# A nanobody against a Cuscuta pectinesterase inhibitor domain

The nanobody covers a helical surface of a pectinesterase inhibitor domain-containing protein from Cuscuta sect. Cleistogrammica, where aromatic and aliphatic side chains lie beside acidic ones. Nothing here has been measured: structures and effects on binding alike are computed predictions.

Target: MFLFTICLCIPANVKAADLVSTICSETPNQKFCSDFLKPFNTPGTTLLGLAQKTVESSVTYVRLVYDEVHVREIDTMLKNHELHNSFNKCGLAYTKAVNDLIDIGTALKSGGGGGGYRTVHSLAANAVQEIDTCDKLFTPPNGEPFDFKELAGKARYVCSIVLALANHLIAGKF

Starting nanobody: DVQLQESGGGLVQAGGSLRLSCAASGSISSFLAMGWWRQAPGKEREFVARILSGGSTYLADSVKGRFTISIDSAENTLALQMNRLKPEDTAVYYCFAFEFREYWGQGTQVTVSS

Structure prediction before any mutation:
């Protein structure tokens, strides 16, 4: 049993490195997570600061994947009705995921007190769910195009990083 | 840190063509996306075109059919081929890249005269 209070003040580079390692151990792809967080892991970074920067980048990342959904919806319109329909419905899911991430950013600016971090967590979990919903919209015989599935997988990794950050914000461990 | 440098801007008559290039200090294959934005005097920066690492392209409606975006992996450059240029295409054109954060070039002036 530890006999000391956990300090929320993070020492420079050593504590920040432990923070990234700790967060990424909870994500499905630790290398992706580490690479994603590295640009924001600067001296003096707090858990909240890391989360704020990460969510801003996450919005951009998932929007770029959403843009690809839109491209594929258009490209399949005259070539493959079933894929077109799947990408159209994926567009709805990705719109919701982007909005969830935007709302997380807003909630984090408000300081998160009084249950704001639980709202952040719920929004992050919903974003992951929306990405998963898109993957389920592809049916035989076409299935989900492999190159899109890889891209969607990266969007899921991004949302999972945000969820892991939300877990630690609730716990107050950093 | 990634540096982006544009080239190929200049003055051209309406109906003419220009090819912009953007050189990157790091491997362009490492970016999720690269693209072009433009800013006319007194206006906000607007999207022109982007290409994803897998080769998929997306262009603004105002330039579809006239502009083409491409990557030359051997030269480590992003290109924008601009055909049938119009005076309203006059702007500073910025190279853009994204991988976990945004990177922007300094811009190159394109001027299309009547």
């Amino acid at each position: 049993m530890f006999l000391f209070t956990i300090c929320l003040c993070i020492p420079a580079n050593v504590k920040a490195a432990d923070l990234v390692s700790t967060i990424c151990s909870e994500t499905p792809n630790q290398k992706f997570c580490s690479d994603f967080l590295k640009p924001f892991n600067t001296p003096g970074t707090t858990l909240l600061g890391l989360a704020q920067k990460t969510v801003e980048s996450s919005v951009t990342y998932v929007r770029l994947v959403y843009d690809e959904v839109h491209v594929r919806e258009i490209d399949t319109m005259l070539k493959n009705h079933e894929l077109h329909n799947s990408f159209n419905k994926c567009g709805l899911a990705y719109t919701k995921a982007v909005n969830d991430l935007i709302d997380i950013g807003t909630a984090l600016k408000s300081g998160g007190g009084g249950g704001g971090y639980r709202t952040v967590h719920s929004l992050a979990a919903n974003a992951v769910q929306e990405i998963d919903t898109c993957d389920k919209l592809f049916t035989p015989p076409n299935g989900e195009p492999f190159d899109f599935k890889e891209l969607a997988g990266k969007a899921r990794y991004v949302c999972s990083i945000v969820l892991a950050l939300a877990n630690h914000l609730i716990a107050g461990k950093f | 840190d990634v540096q982006l440098q544009e080239s190929g801007g200049g003055l051209v008559q309406a109906g003419g063509s220009l090819r912009l290039s953007c050189a990157a200090s790091g491997s362009i294959s490492s970016f999720l996306a690269m693209g072009w934005w433009r800013q006319a005097p007194g206006k906000e920066r607007e999207f022109v075109a982007r290409i994803l690492s897998g080769g998929s392209t997306y262009l603004a409606d105002s330039v579809k059919g006239r502009f083409t975006i491409s990557i030359d992996s051997a030269e480590n450059t992003l290109a924008l081929q601009m055909n049938r240029l119009k005076p309203e295409d006059t702007a500073v054109y910025y190279c853009f890249a994204f991988e976990f954060r945004e990177y922007w070039g300094q811009g190159t002036q394109v001027t299309v005269s009547s």

Numbering is sequential along each chain, with no antibody scheme. At the start, the nanobody's CDR1 and CDR3 meet the target around Tyr61 and Leu64, with CDR3 extending to Phe32, Phe36 and Pro39, while CDR2 faces Glu68 and Val71. Every substitution is made in the parent, the best nanobody so far, and compared with it.

## 1. Ser56Asp

Ser56Asp, in CDR2, is predicted to weaken binding. The parent's serine hydrogen-bonds to the target's Glu68, whereas the variant cannot be placed reliably. Repulsion between neighbouring carboxylates is a plausible cause. Serine stays.

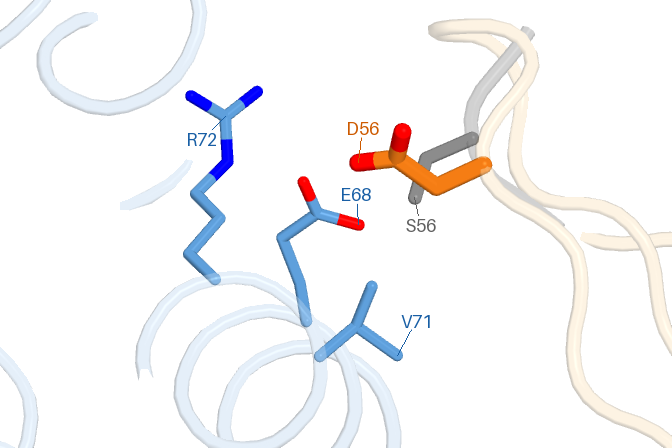
Ser56Asp near Glu68, Val71 and Arg72, with the old side chain gray, the new one orange and target residues blue. In every panel, a dashed line is a polar contact in that particular model; the text counts only contacts that most of the models share.

## 2. Ser56Asn and Phe98Leu

Together, Ser56Asn and Phe98Leu are predicted to weaken binding greatly. In the parent, Ser56 bonds to the target's Glu68, and Phe98 of CDR3 rests against its Thr60, Tyr61 and Leu64. No dependable complex emerges, and the effects of the substitutions cannot be separated. Both are dropped.

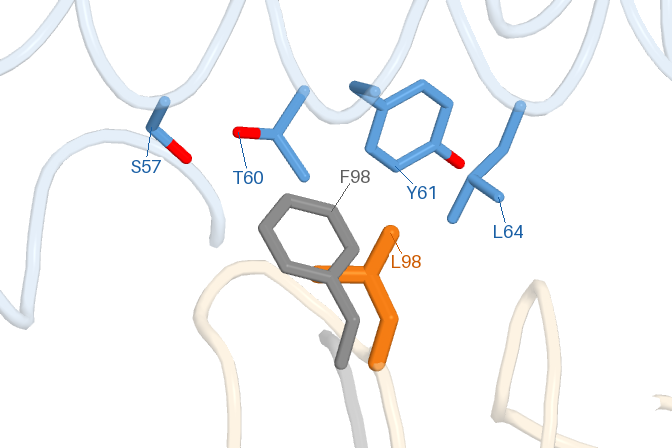
Phe98Leu beside the target's Thr60, Tyr61 and Leu64.

## 3. Leu32Asp and Phe98Asn

Pairing Leu32Asp in CDR1 with Phe98Asn is predicted to weaken binding severely. Both original side chains lie against the target's Tyr61 and Leu64, and the variant's placement is uncertain. Polar groups probably suit this hydrophobic patch poorly, though either substitution could be responsible. Neither is kept.

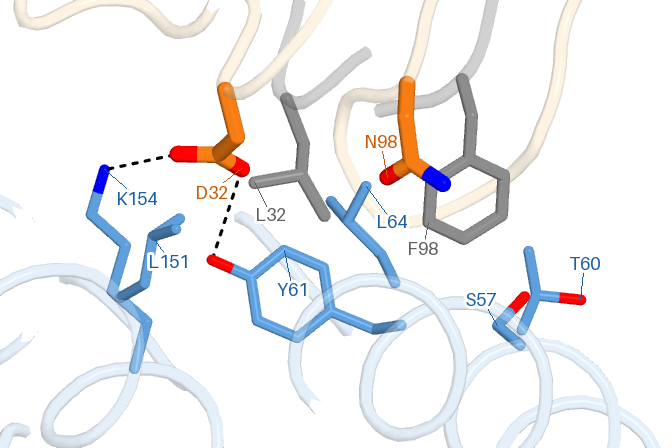
Leu32Asp and Phe98Asn near the target's Tyr61, Leu64 and Lys154.

## 4. Leu52Tyr and Phe100Val

The combination of Leu52Tyr and Phe100Val is predicted to weaken binding sharply. The parent's Leu52, in CDR2, touches the target's Glu68; its Phe100, in CDR3, nestles among the target's Phe32, Asp35, Phe36 and Tyr61. With a polar ring added at one site and a ring removed at the other, no trustworthy arrangement is found. The parent stands.

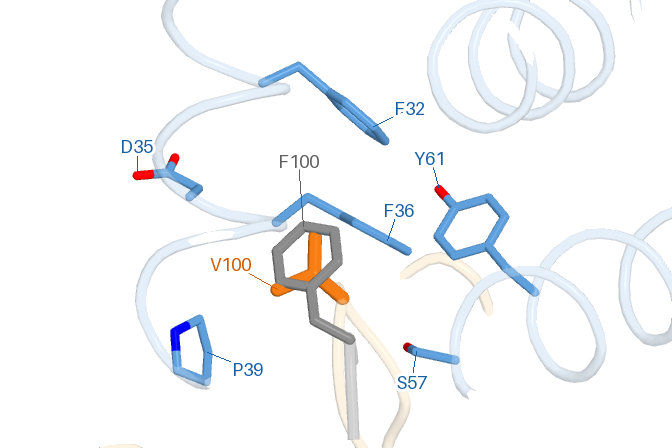
Phe100Val among the target's Phe32, Asp35, Phe36 and Tyr61.

## 5. Phe100Leu

On its own, Phe100Leu is predicted to weaken binding greatly. The variant has no well-defined position on the target. Leucine is still hydrophobic, so the broad, flat ring that met the target's Phe32 and Phe36 seems to matter. Phenylalanine stays.

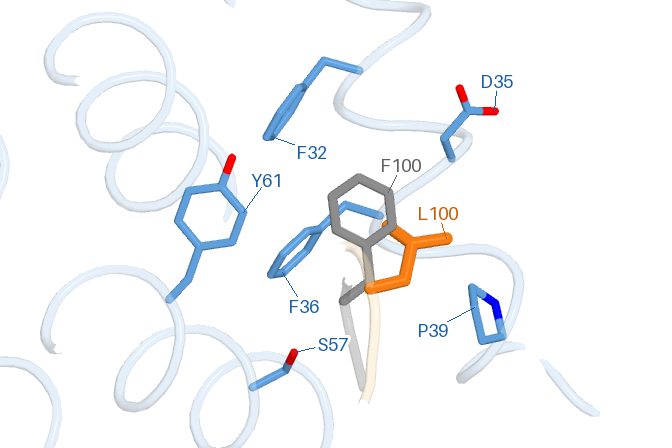
Phe100Leu facing the target's Phe32, Phe36 and Tyr61.

## 6. Phe100Tyr

Phe100Tyr is predicted to leave binding about the same. Tyrosine preserves the contacts with the target's Phe32, Asp35 and Phe36 and the backbone hydrogen bond to its Ser57. Contact with target Tyr61 goes, while the nanobody's Glu102 gains a hydrogen bond to target Thr60. Retaining a ring apparently suffices here, but the parent is not replaced.

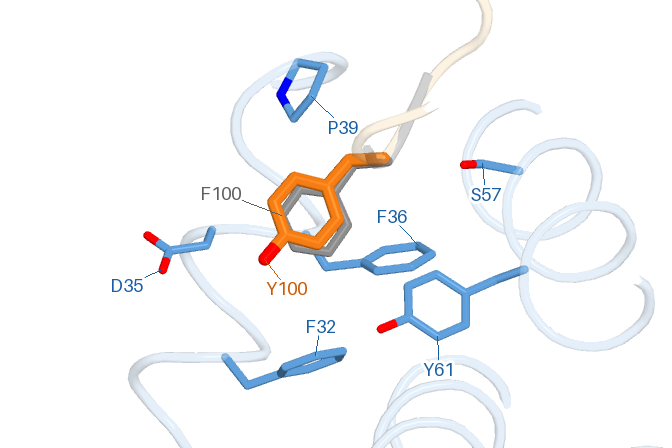
Phe100Tyr with the target's Phe32, Asp35, Phe36 and Ser57.

## 7. Phe98Gln

A large weakening of binding is predicted for Phe98Gln. The ring that covered the target's Thr60, Tyr61 and Leu64 becomes a flexible amide, and the complex can no longer be modelled with confidence. Lost hydrophobic surface is a likely cause. The substitution is discarded.

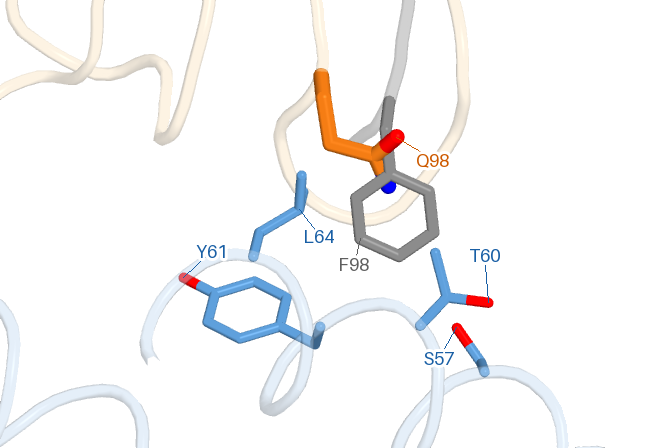
Phe98Gln next to the target's Thr60, Tyr61 and Leu64.

## 8. Phe98Val

Phe98Val is predicted to weaken binding heavily. Again there is no reliable placement. Valine is nonpolar but short and branched, which suggests that covering the target's Thr60, Tyr61 and Leu64 takes the right size and shape as well as hydrophobicity. Phe98 remains.

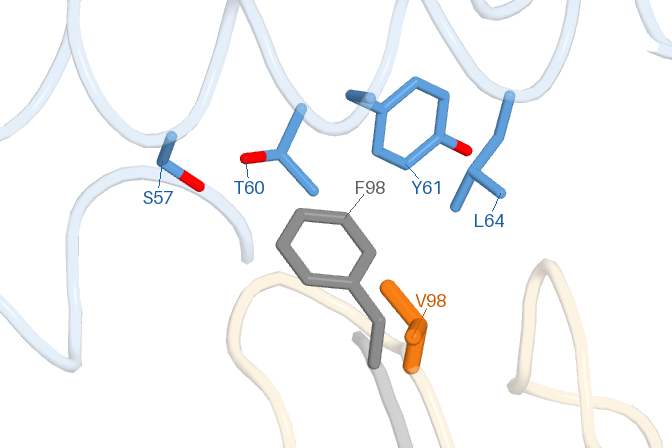
Phe98Val opposite the target's Thr60, Tyr61 and Leu64.

## 9. Leu52Phe

Leu52Phe is predicted to strengthen binding. Leucine touched only the target's Glu68; phenylalanine also reaches Leu64 and Leu151, and this added nonpolar contact probably explains the gain. Elsewhere, the nanobody's Glu102 meets and hydrogen-bonds to target Thr60, its Leu32 and Ala33 leave target Leu64, and its Phe100 leaves target Tyr61. This design becomes the parent.

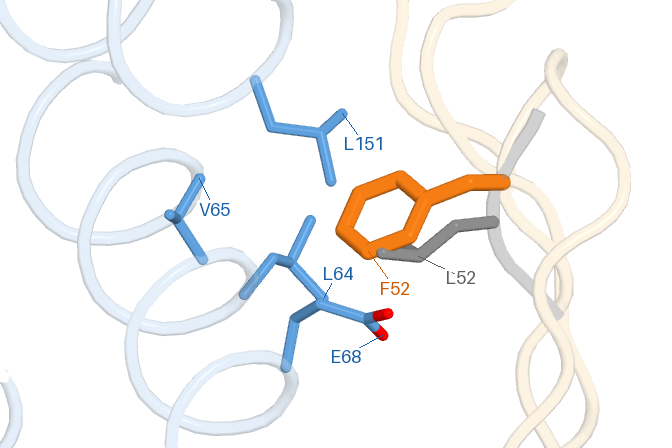
Leu52Phe among the target's Leu64, Glu68 and Leu151.

## 10. Phe100Tyr

In the new parent, Phe100Tyr is predicted to weaken binding. Its own contacts with the target's Phe32, Asp35, Phe36 and Ser57 are unchanged. Further off, the nanobody's Arg50 switches its salt bridge from target Glu68 to Asp67, and its Leu32 regains target Leu64. These shifts do not clearly explain the loss. Phenylalanine is retained.

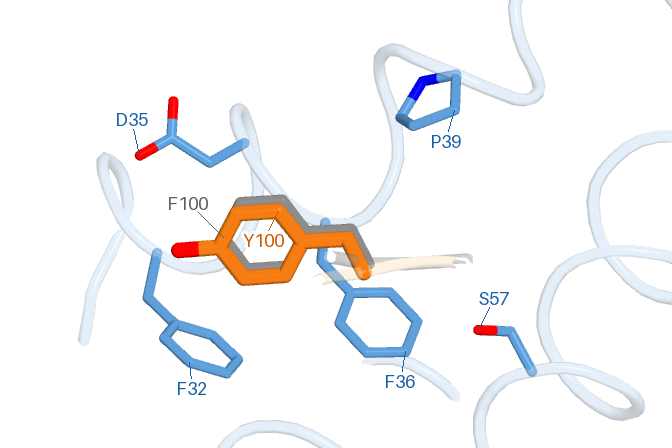
Phe100Tyr alongside the target's Phe32, Asp35 and Phe36.

## 11. Tyr58Arg and Glu99Gln

Made together, Tyr58Arg and Glu99Gln are predicted to strengthen binding. In CDR2, Arg58 keeps tyrosine's contact with the target's Val71 and also lies along Asp67, forming a salt bridge. The nanobody's Arg50 now pairs with Asp67 too. Position 99, in CDR3, has no lasting target contact before or after. Both substitutions make the nanobody more positive, which may suit this acidic stretch, but neither is tested alone. Both enter the parent.

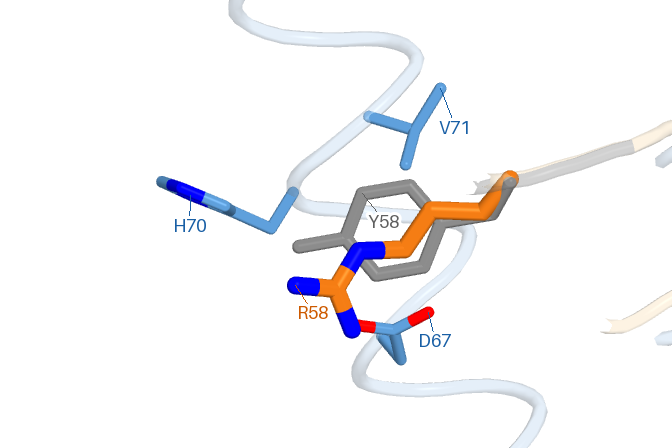
Tyr58Arg near the target's Asp67, His70 and Val71.

## 12. Phe52Tyr

Phe52Tyr is predicted to weaken binding greatly. Phenylalanine sits against the target's Leu64, Glu68 and Leu151, but with tyrosine the complex is unresolved. The only addition is a hydroxyl, which may be crowded or lack a hydrogen-bond partner between the leucines. The parent is unchanged.

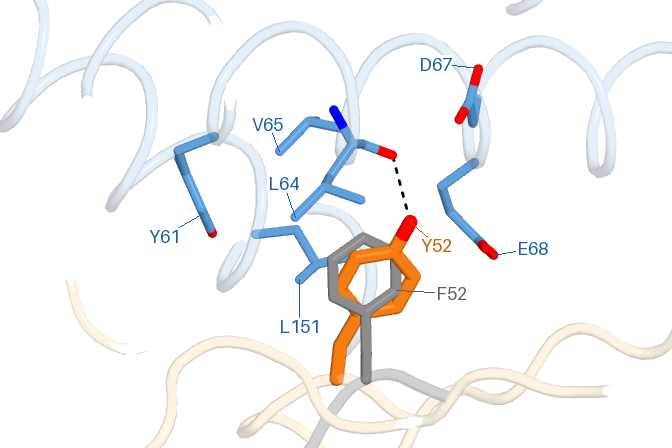
Phe52Tyr by the target's Leu64, Glu68 and Leu151.

## 13. Arg50Gln

Arg50Gln, in CDR2, is predicted to weaken binding substantially. Arginine forms salt bridges with the target's Asp67 and Glu68; glutamine offers only a hydrogen bond to Asp67. Nearby packing shifts too, with the nanobody's Phe52 losing target Leu151 and its Leu32 losing target Lys154. A neutral amide seems a poor replacement for positive charge here, so arginine stays.

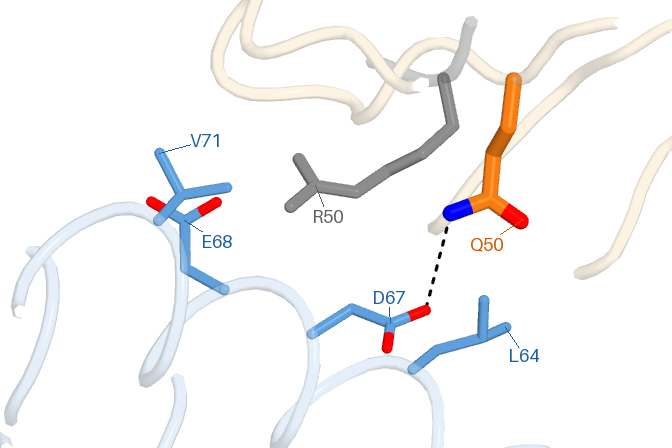
Arg50Gln facing the target's Asp67 and Glu68.

## 14. Ser56Pro and Phe100Leu

Ser56Pro combined with Phe100Leu is predicted to weaken binding sharply. Proline trades the hydrogen bond to the target's Glu68 for contact with Asp147 and Leu151. Leu100 keeps the backbone bond to target Ser57 and touches Phe36 and Pro39, but loses Phe32 and Asp35. The nanobody's Glu102 also loses its bond to target Thr60. Given trial 5, leucine could account for the result, leaving proline's effect unknown. Neither is adopted.

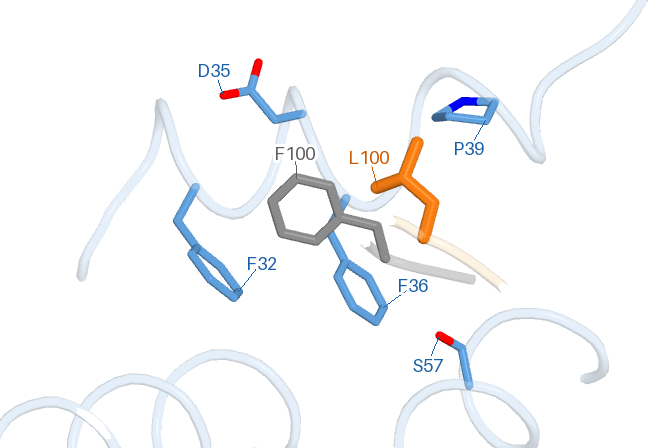
Phe100Leu with the target's Phe32, Phe36 and Pro39.

## 15. Phe98Thr

With Phe98Thr, binding is predicted to weaken greatly. The parent's ring lies on the target's Thr60 and Tyr61, while the variant has no convincing placement. Like valine, threonine is probably too small to cover this surface. It is not carried forward.

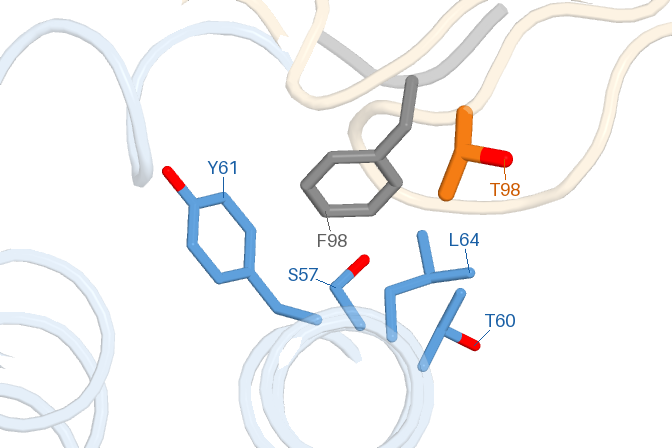
Phe98Thr close to the target's Thr60 and Tyr61.

## 16. Phe98Tyr and Phe100Leu

Phe98Tyr and Phe100Leu are jointly predicted to weaken binding severely. They alter the rings facing the target's Thr60 and Tyr61 and its Phe32 and Phe36, and no reliable complex results. Since Phe100Leu is damaging alone, this says little about tyrosine at 98. Both phenylalanines stay.

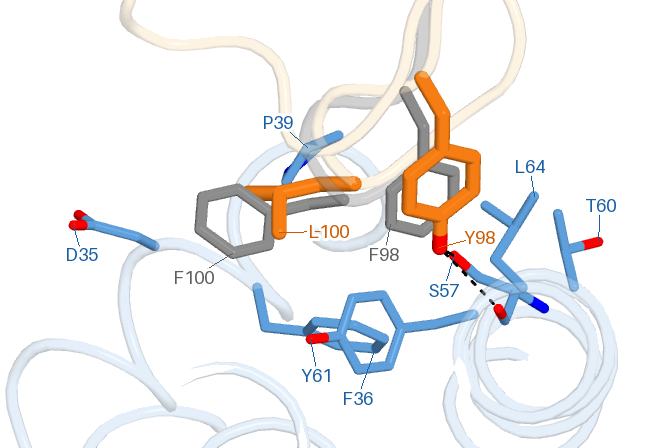
Phe98Tyr and Phe100Leu near the target's Phe36, Thr60 and Tyr61.

## 17. Ser56Met and Phe100Tyr

Ser56Met with Phe100Tyr is predicted to leave binding essentially unchanged. Methionine replaces the hydrogen bond to the target's Glu68 with packing against Glu68, Asp147 and Leu151, while Tyr100 keeps phenylalanine's contacts. The nanobody's Phe52 gains target Val65, and its Arg50 loses the salt bridge to target Asp67. Serine's hydrogen bond thus appears replaceable, although opposing effects may cancel. The parent is kept.

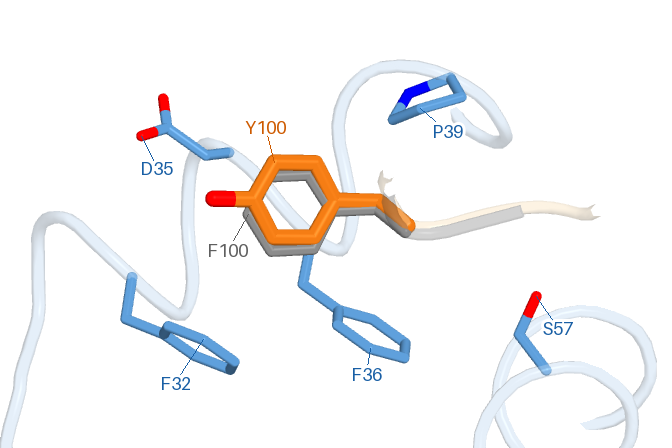
Phe100Tyr against the target's Phe32, Asp35 and Phe36.

## 18. Phe52Met

Phe52Met is predicted to strengthen binding. Methionine keeps the contacts with the target's Leu64 and Leu151 and drops the one with Glu68, while the nanobody's Phe98 regains target Leu64. A flexible nonpolar chain may fit between the leucines more easily than a rigid ring. Methionine is carried forward.

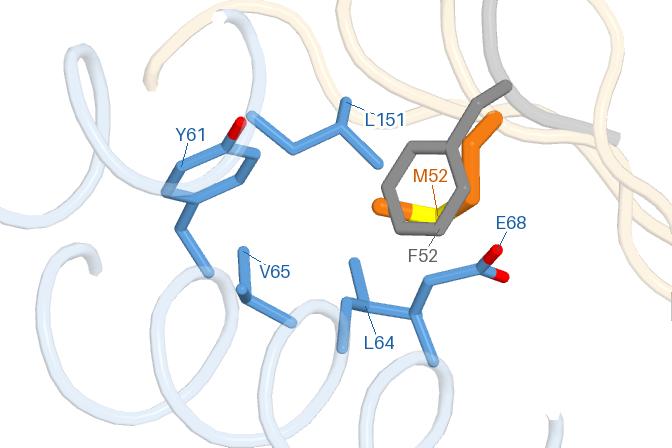
Phe52Met among the target's Leu64, Glu68 and Leu151.

## What the target asks of a binder

The best design comes from trial 18 and differs from the start by Leu52Met, Tyr58Arg and Glu99Gln. Its interface is modelled with confidence, and it is predicted to bind far more strongly than the starting nanobody.

Final nanobody: DVQLQESGGGLVQAGGSLRLSCAASGSISSFLAMGWWRQAPGKEREFVARIMSGGSTRLADSVKGRFTISIDSAENTLALQMNRLKPEDTAVYYCFAFQFREYWGQGTQVTVSS

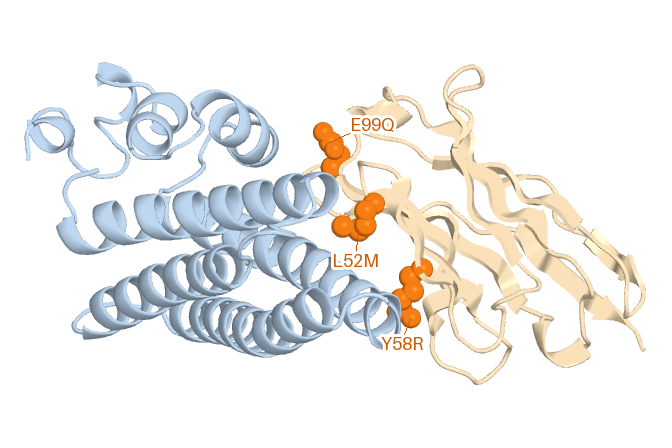
The whole final complex, with the target pale blue, the nanobody pale orange and side chains that differ from the start as orange spheres.

In CDR3, the predictions favor phenylalanine at 98, over the target's Ser57, Thr60, Tyr61 and Leu64, and at 100, against its Phe32, Asp35 and Phe36. The nanobody's Arg101 meets target Pro39 and Phe40, its Glu102 bonds to Thr60, and its Leu32 in CDR1 touches Tyr61 and Lys154, though none of these is varied alone.

In CDR2, they favor positive charge facing the target's Asp67 and Glu68, supplied by Arg50 and probably helped by Arg58, which is tested only with Gln99. Position 52 does best with a nonpolar side chain reaching target Leu64 and Leu151, methionine ahead of phenylalanine. Serine serves at 56, and methionine may too.

The predictions argue against smaller or polar side chains at 98, leucine at 100, tyrosine at 52, aspartate at 56 and loss of the charge at 50. Tyrosine at 100 is at best neutral.